Side-chain swaps in a minibinder against a bacterial DUF6922 protein

The target is a DUF6922 domain-containing protein from bacteria.

Target sequence: MSTSDKELIHQFSDYLFWDVDRTNLDTERSKVYIIDRVLSHGMLSDWFLIKKIYGNKSIRDVALNLRYLDKYALAFCSAYFGEPIQHFRCYTHTQSNPGHWNY

Starting binder sequence: MSADQRRILEIYRALDRLDAREITERLLEAKRLAGKLTRAELQAVFDVVARDGGSHANNIFQFALMALVQELPQ

Here is the predicted structure of the unmutated complex.
């Protein structure tokens, strides 16, 4: 094993996981949580790290199903993955619930 | 600084005033423009953006710019 799961978790910016014990995180079990945190609050190094761990397809699939992304993260994902903004759950969820997100 | 570089920076500086759909379109424009730059020209734009630092919008714009650089063929 070239890189341990614990070593990968510790490479993320310290502030990303302020509300949990990092020793309880697992890249596979915590995939949705980790991707969400990076898209919502991550720095460039964190973005490169989830690309390395998960690959573009997995990140895209997770991002499409997140309930909440801010306008910057949503726009980046739409542009980067080539997905129409209307395919994102957070966008369609906002249209159904005015005032929940202010895009 | 070239016109393309200036346009990319104009896009960056305008993001807070745009909605998500408009930002998507601007990021695609910025990506296209960045693909026309030399590595030195792109680095100069990146240095301006990185100097601001710290905000989520800034981080997201850095994601967009570096996605092109990191994904260029070897």
């Amino acid at each position: 094993m070239s890189t341990s799961d614990k070593e990968l978790i510790h490479q993320f910016s310290d502030y990303l996981f302020w509300d949990v014990d990092r020793t309880n995180l697992d890249t596979e079990r915590s995939k949705v949580y980790i991707i969400d945190r990076v898209l919502s609050h991550g720095m460039l190094s964190d973005w490169f790290l989830i690309k390395k761990i998960y690959g573009n397809k997995s990140i895209r699939d997770v991002a499409l199903n997140l309930r909440y992304l801010d306008k910057y993260a949503l726009a980046f994902c739409s542009a980067y993955f080539g997905e129409p903004i209307q395919h994102f759950r957070c966008y369609t969820h906002t249209q159904s619930n005015p005032g929940h997100w202010n895009y | 600084m070239s016109a393309d570089q200036r346009r990319i920076l104009e896009i960056y500086r305008a993001l807070d005033r745009l909605d998500a759909r408009e930002i998507t379109e601007r990021l695609l424009e910025a990506k296209r423009l960045a693909g026309k730059l030399t590595r030195a020209e792109l680095q100069a734009v990146f240095d301006v953006v990185a100097r601001d630092g710290g905000s989520h919008a800034n981080n997201i714009f850095q994601f967009a710019l570096m996605a092109l650089v990191q994904e260029l063929p070897q």

Every structure and binding outcome described here comes from computation, not from measurement.

The first mutant carries A67E, in the binder's fourth helix, and the modelled interaction gets stronger. Ala67 only grazes the target's Tyr80. Glutamate lies against the target's Trp47, Lys51 and Tyr80, hydrogen bonding to the tryptophan and forming a salt bridge with the lysine. A long acidic side chain appears to suit this cluster of hydrogen-bond donors and positive charge. This mutant becomes the baseline, the design on which further swaps are made.

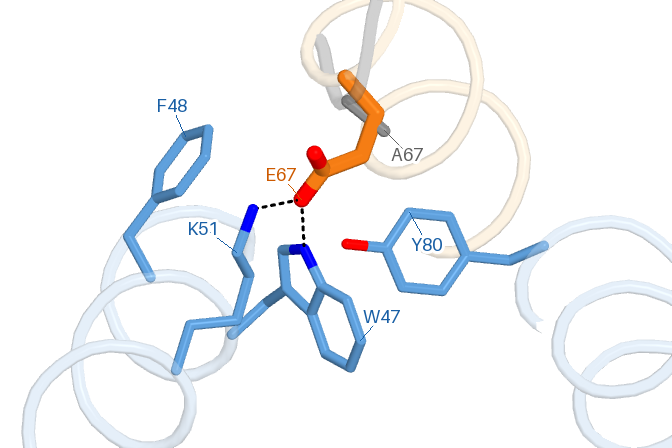
A67E beside target Trp47, Phe48, Lys51 and Tyr80, with the old side chain gray, the new one orange and target residues blue. In every panel, a dashed line is a polar contact in that particular model; the text counts only contacts that most of the models share.

Next, L28K in the second helix is predicted to boost binding. Leu28 rests against the target's Ala79, whereas lysine finds no lasting partner, and the binder's Thr24 also leaves Ala79. Farther away, however, binder Glu67 gains contact with target Phe48 and a hydrogen bond to Tyr80. The benefit may therefore be indirect, arising from a small change in how the binder sits. The baseline now holds both A67E and L28K.

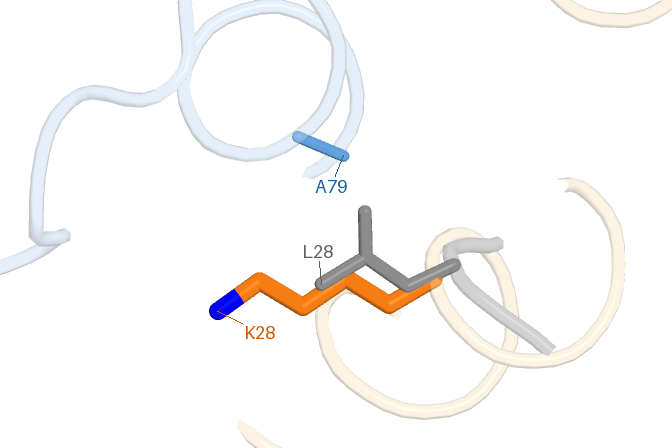
L28K near target Ala79.

With M66F, in the fourth helix, computed binding goes down sharply. Methionine and phenylalanine both touch the target's Leu44 and Phe48, but the neighbors suffer: binder Glu67 and Gln70 lose Phe48, and Glu67 loses its hydrogen bond to Tyr80. A rigid ring probably fits less easily here than a flexible chain. Met66 stays.

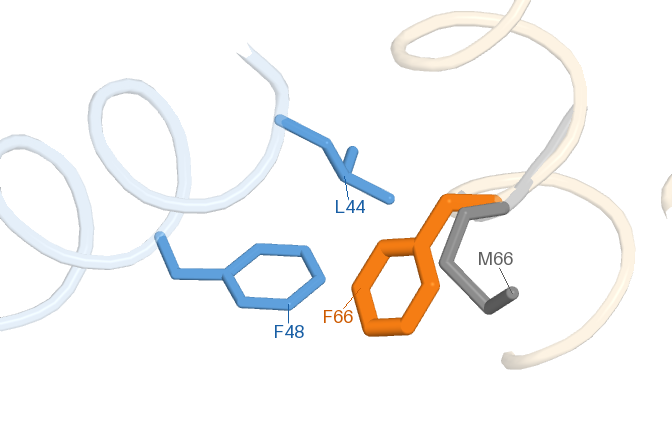
M66F with target Leu44 and Phe48.

The swap D16P, in the first helix, leaves predicted binding about the same. Either residue hydrogen bonds to the target's Lys71 through its backbone, which probably explains why the side chain can change so much with so little effect. The baseline keeps Asp16.

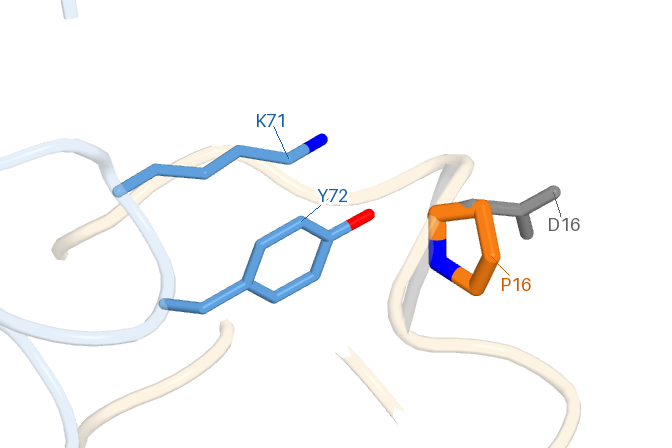
D16P with target Lys71 and Tyr72.

The N59H mutant is less likely to bind, by the model. Like asparagine, histidine at this fourth-helix position hydrogen bonds to the backbone of the target's Gly42, and it adds contact with Met43. Meanwhile the binder's His56 comes away from target Tyr72, so accommodating the ring may cost more than it returns. Asn59 is retained.

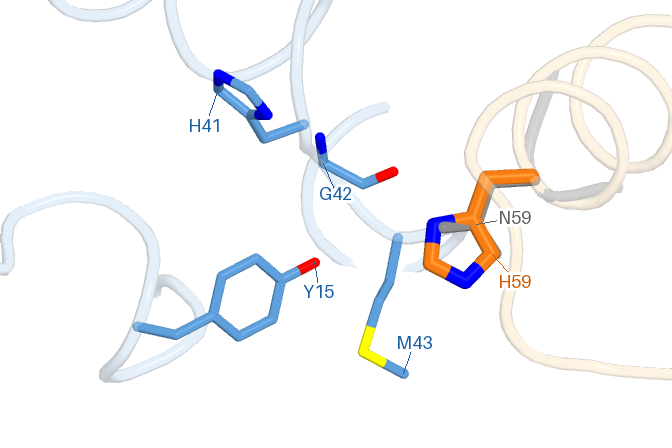
N59H among target Tyr15, His41, Gly42 and Met43.

D19E, in the loop between the first two helices, brings a large predicted loss. Asp19 only brushes the target's Lys71 and Tyr103. Glutamate holds on to neither, although binder Thr24 regains target Ala79. Such small contact changes hardly explain the result. Aspartate often caps the start of a helix, and the longer glutamate may do that job poorly. The swap is dropped.

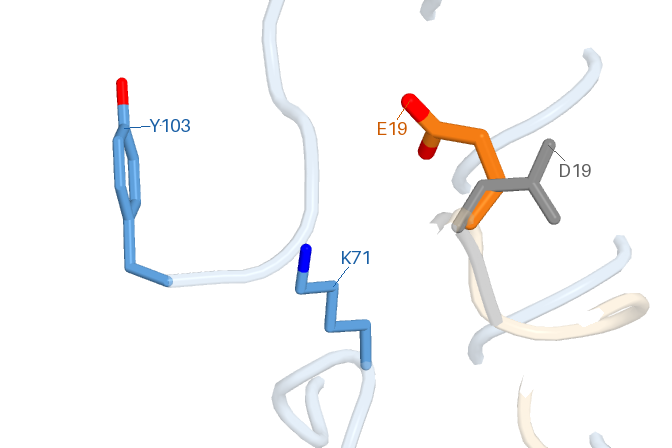
D19E near target Lys71 and Tyr103.

One position along, at the start of the second helix, A20S is predicted to diminish binding greatly. Ala20 nestles against the target's Lys71, Leu74 and Tyr103, and serine keeps only the first two. Binder Thr24 picks up target Ala79, while Glu67 loses target Phe48. A hydroxyl seems ill suited to this largely nonpolar niche, and alanine stays.

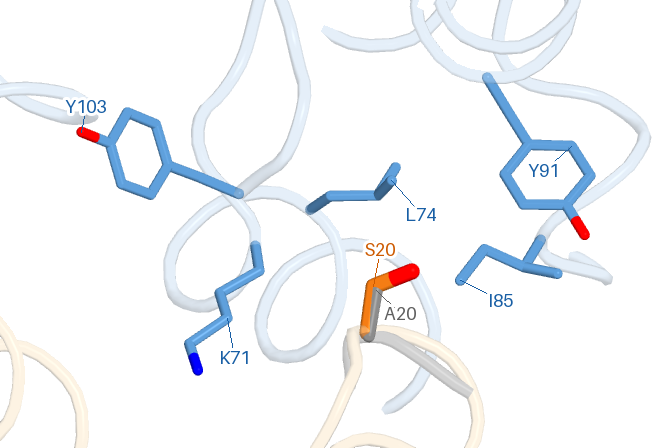
A20S with target Lys71, Leu74, Ile85, Tyr91 and Tyr103.

For F46I, in the third helix, the modelled interaction gets weaker. Phe46 reaches the target's Leu44, but the shorter isoleucine does not. The binder's fourth helix also gives up contacts, His56 with target Tyr72, and Glu67 and Gln70 with target Phe48. The ring may both cover Leu44 and brace that helix. The baseline is unchanged.

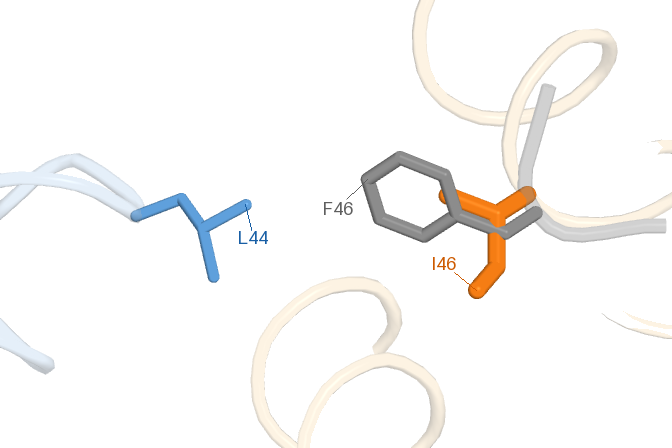
F46I near target Leu44.

Shortening the acid with E67D sends computed binding far down. Aspartate keeps the hydrogen bond to target Trp47, the salt bridge with Lys51 and some contact with Tyr80. It loses the hydrogen bond to Tyr80 and the packing against Phe48 and Lys51, and binder His56 slips off target Tyr72. Charge alone is evidently insufficient, and glutamate's extra methylene probably supplies the necessary reach. Glu67 is kept.

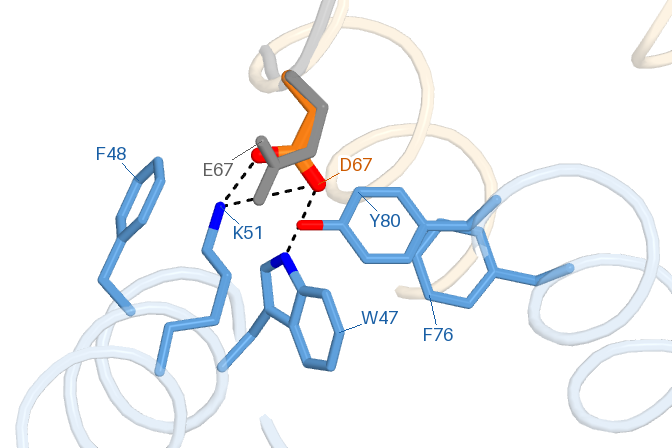
E67D with target Trp47, Phe48, Lys51, Phe76 and Tyr80.

A57V, in the fourth helix, gives a predicted loss. Alanine and valine both touch the target's Tyr72, and binder His56 gains packing against target Asp70. Yet binder Leu15 loses Tyr72, and Glu67 loses both target Phe48 and its hydrogen bond to Tyr80. The branched side chain may crowd the tyrosine and nudge the binder out of place, and Ala57 is retained.

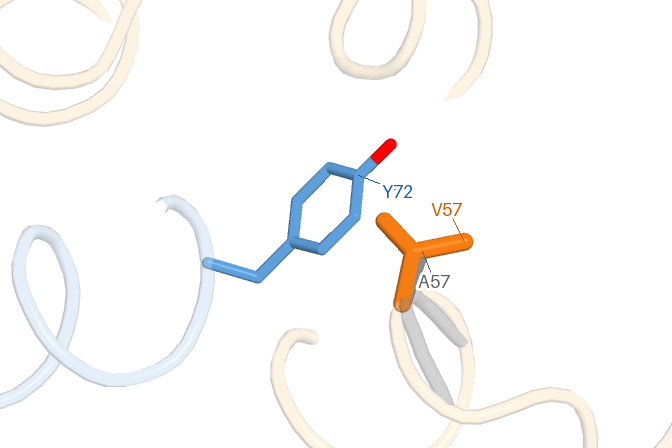
A57V against target Tyr72.

In the second helix, T24K makes the binder less likely to bind, by the model. Thr24 touches only the target's Ala75, while lysine also reaches Ser78, Ala79 and Ile85 and hydrogen bonds to Ser78. In exchange, binder Leu27 loses target Ala79 and His56 loses target Tyr72. The new contacts may be worth less than those displaced. Threonine stays.

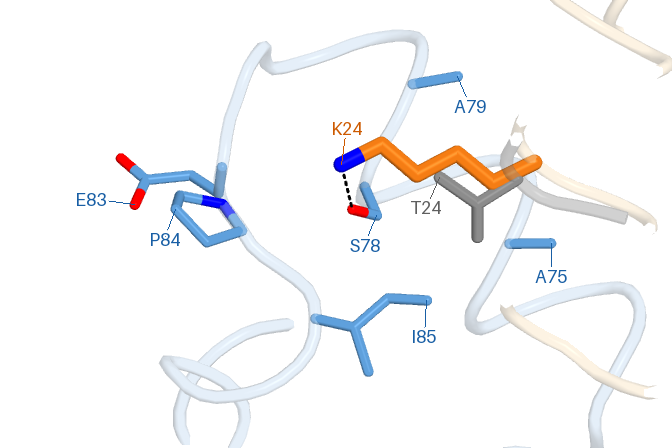
T24K with target Ala75, Ser78, Ala79, Glu83, Pro84 and Ile85.

A ring at the same position, T24Y, leaves computed binding essentially level. Tyrosine extends threonine's contact with target Ala75 to Ser78 and Ala79 without disturbing other contacts. Together with the lysine mutant, this suggests that there is room here but little reward for filling it. The baseline again keeps Thr24.

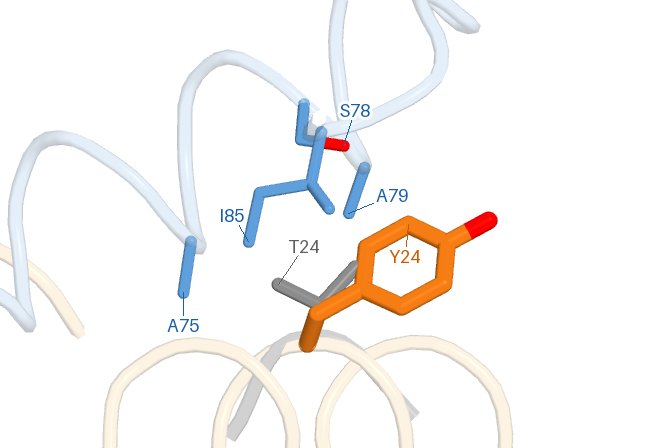
T24Y with target Ala75, Ser78, Ala79 and Ile85.

Back in the loop, D19F is predicted to diminish binding severely. Aspartate sits lightly against target Lys71 and Tyr103, but with phenylalanine the model cannot place the binder reliably, so the new contacts are unknown. Since glutamate also fares badly, aspartate's short, polar shape may matter for the local fold. Asp19 stays.

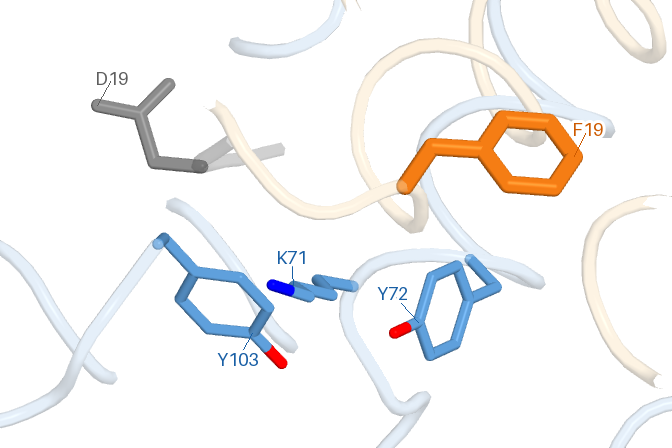
D19F laid onto the earlier design's pose, with target Lys71, Tyr72 and Tyr103.

With Q62I, in the fourth helix, the modelled interaction gets much weaker. Gln62 only skims the target's Leu44, and isoleucine makes no persistent contact. Binder Phe46 loses Leu44 and Met66 loses target Phe48, while target Ala79 trades binder Leu27 for Thr24 and Lys28. This pattern suggests that the branched residue shifts the fit across the interface. The swap is discarded.

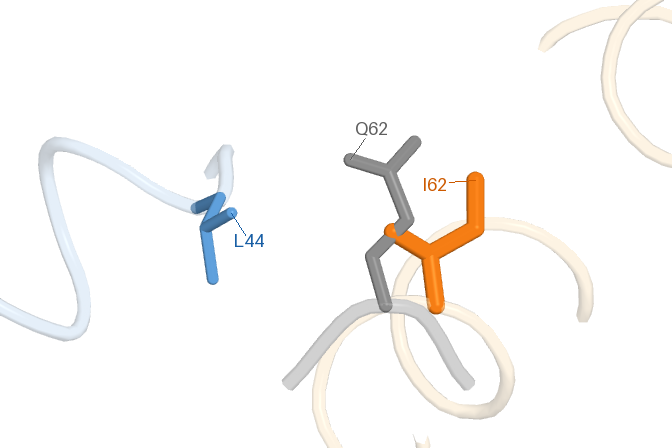
Q62I near target Leu44.

Its neighbor is enlarged by F63W, with no appreciable change in predicted binding. Phe63 sits among the target's Gly42, Met43, Leu44, Trp47 and Phe76. Tryptophan keeps these, adds Val38 and Leu39, and hydrogen bonds to the Met43 backbone. Binder Thr24 gains target Ala79, but His56 loses target Tyr72. The pocket seems to accept either ring, with gains and losses cancelling. The baseline keeps Phe63.

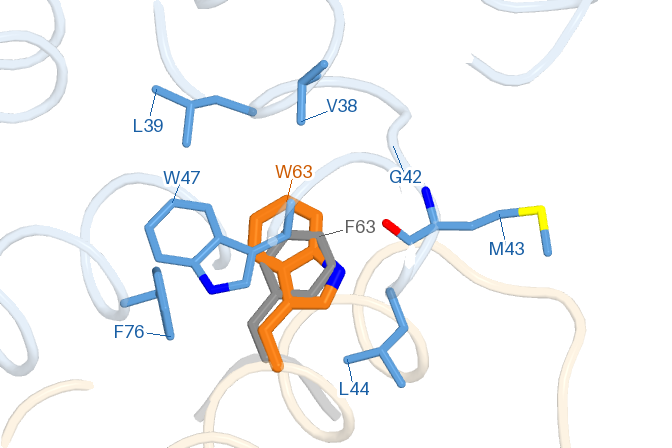
F63W among target Val38, Leu39, Gly42, Met43, Leu44, Trp47 and Phe76.

The I23D mutant is far less likely to bind, by the model. Ile23, in the second helix, lies against the target's Lys71, Tyr72 and Ala75. With aspartate, no dependable binding arrangement emerges. Burying a charge in place of this hydrophobic side chain is probably costly, even with a lysine nearby. Ile23 is kept.

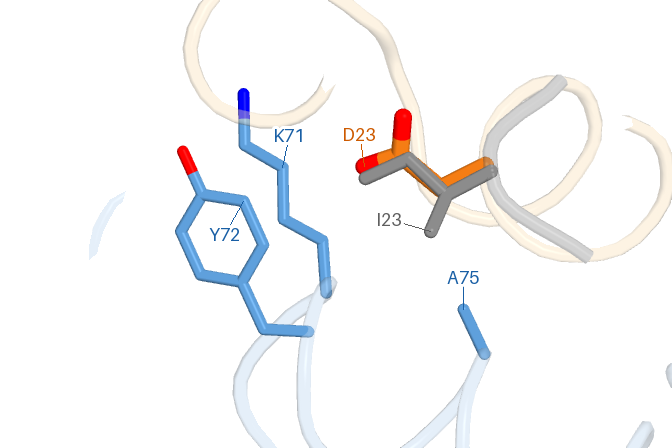
I23D with target Lys71, Tyr72 and Ala75.

The best design is thus the baseline carrying A67E and L28K. Its interface is modelled with confidence, and it shows a large predicted gain over the starting binder.

Final binder sequence: MSADQRRILEIYRALDRLDAREITERLKEAKRLAGKLTRAELQAVFDVVARDGGSHANNIFQFALMELVQELPQ

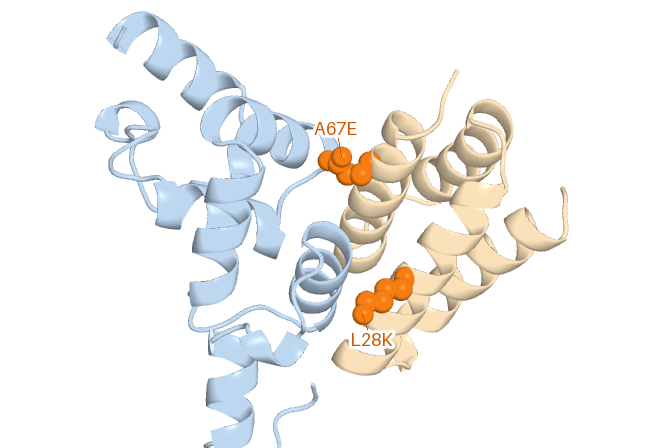
The final complex, with the target pale blue, the binder pale orange and the side chains that differ from the start as orange spheres.

The predictions favor an interface carried mainly by the binder's second and fourth helices. In the fourth, they favor an aromatic ring at 63 for the pocket around target Leu44, Trp47 and Phe76, flexible methionine at 66, and glutamate at 67 to span target Trp47, Lys51 and Tyr80. Binder His56, small Ala57 and Ile60 gather around target Tyr72, while Asn59 bonds to the backbone of target Gly42 and Phe46 adds cover for target Leu44 from the third helix.

In the second helix, the predictions favor small, nonpolar Ala20 and hydrophobic Ile23 against the target stretch from Lys71 to Ala75, with Leu27 alongside and lysine in preference to leucine at 28. Binder positions 16 and 18 hold target Lys71 through their backbones. Asp19 and Gln62 are best preserved despite their faint contacts.

The changes to avoid, by the model, are polarity at binder position 20, charge at 23, lysine at 24, more bulk at 57, 59 or 66, and shorter side chains at 46 or 67. Extra contacts alone bring no predicted gain at 24 or 63, so a swap is best judged by how the whole interface responds.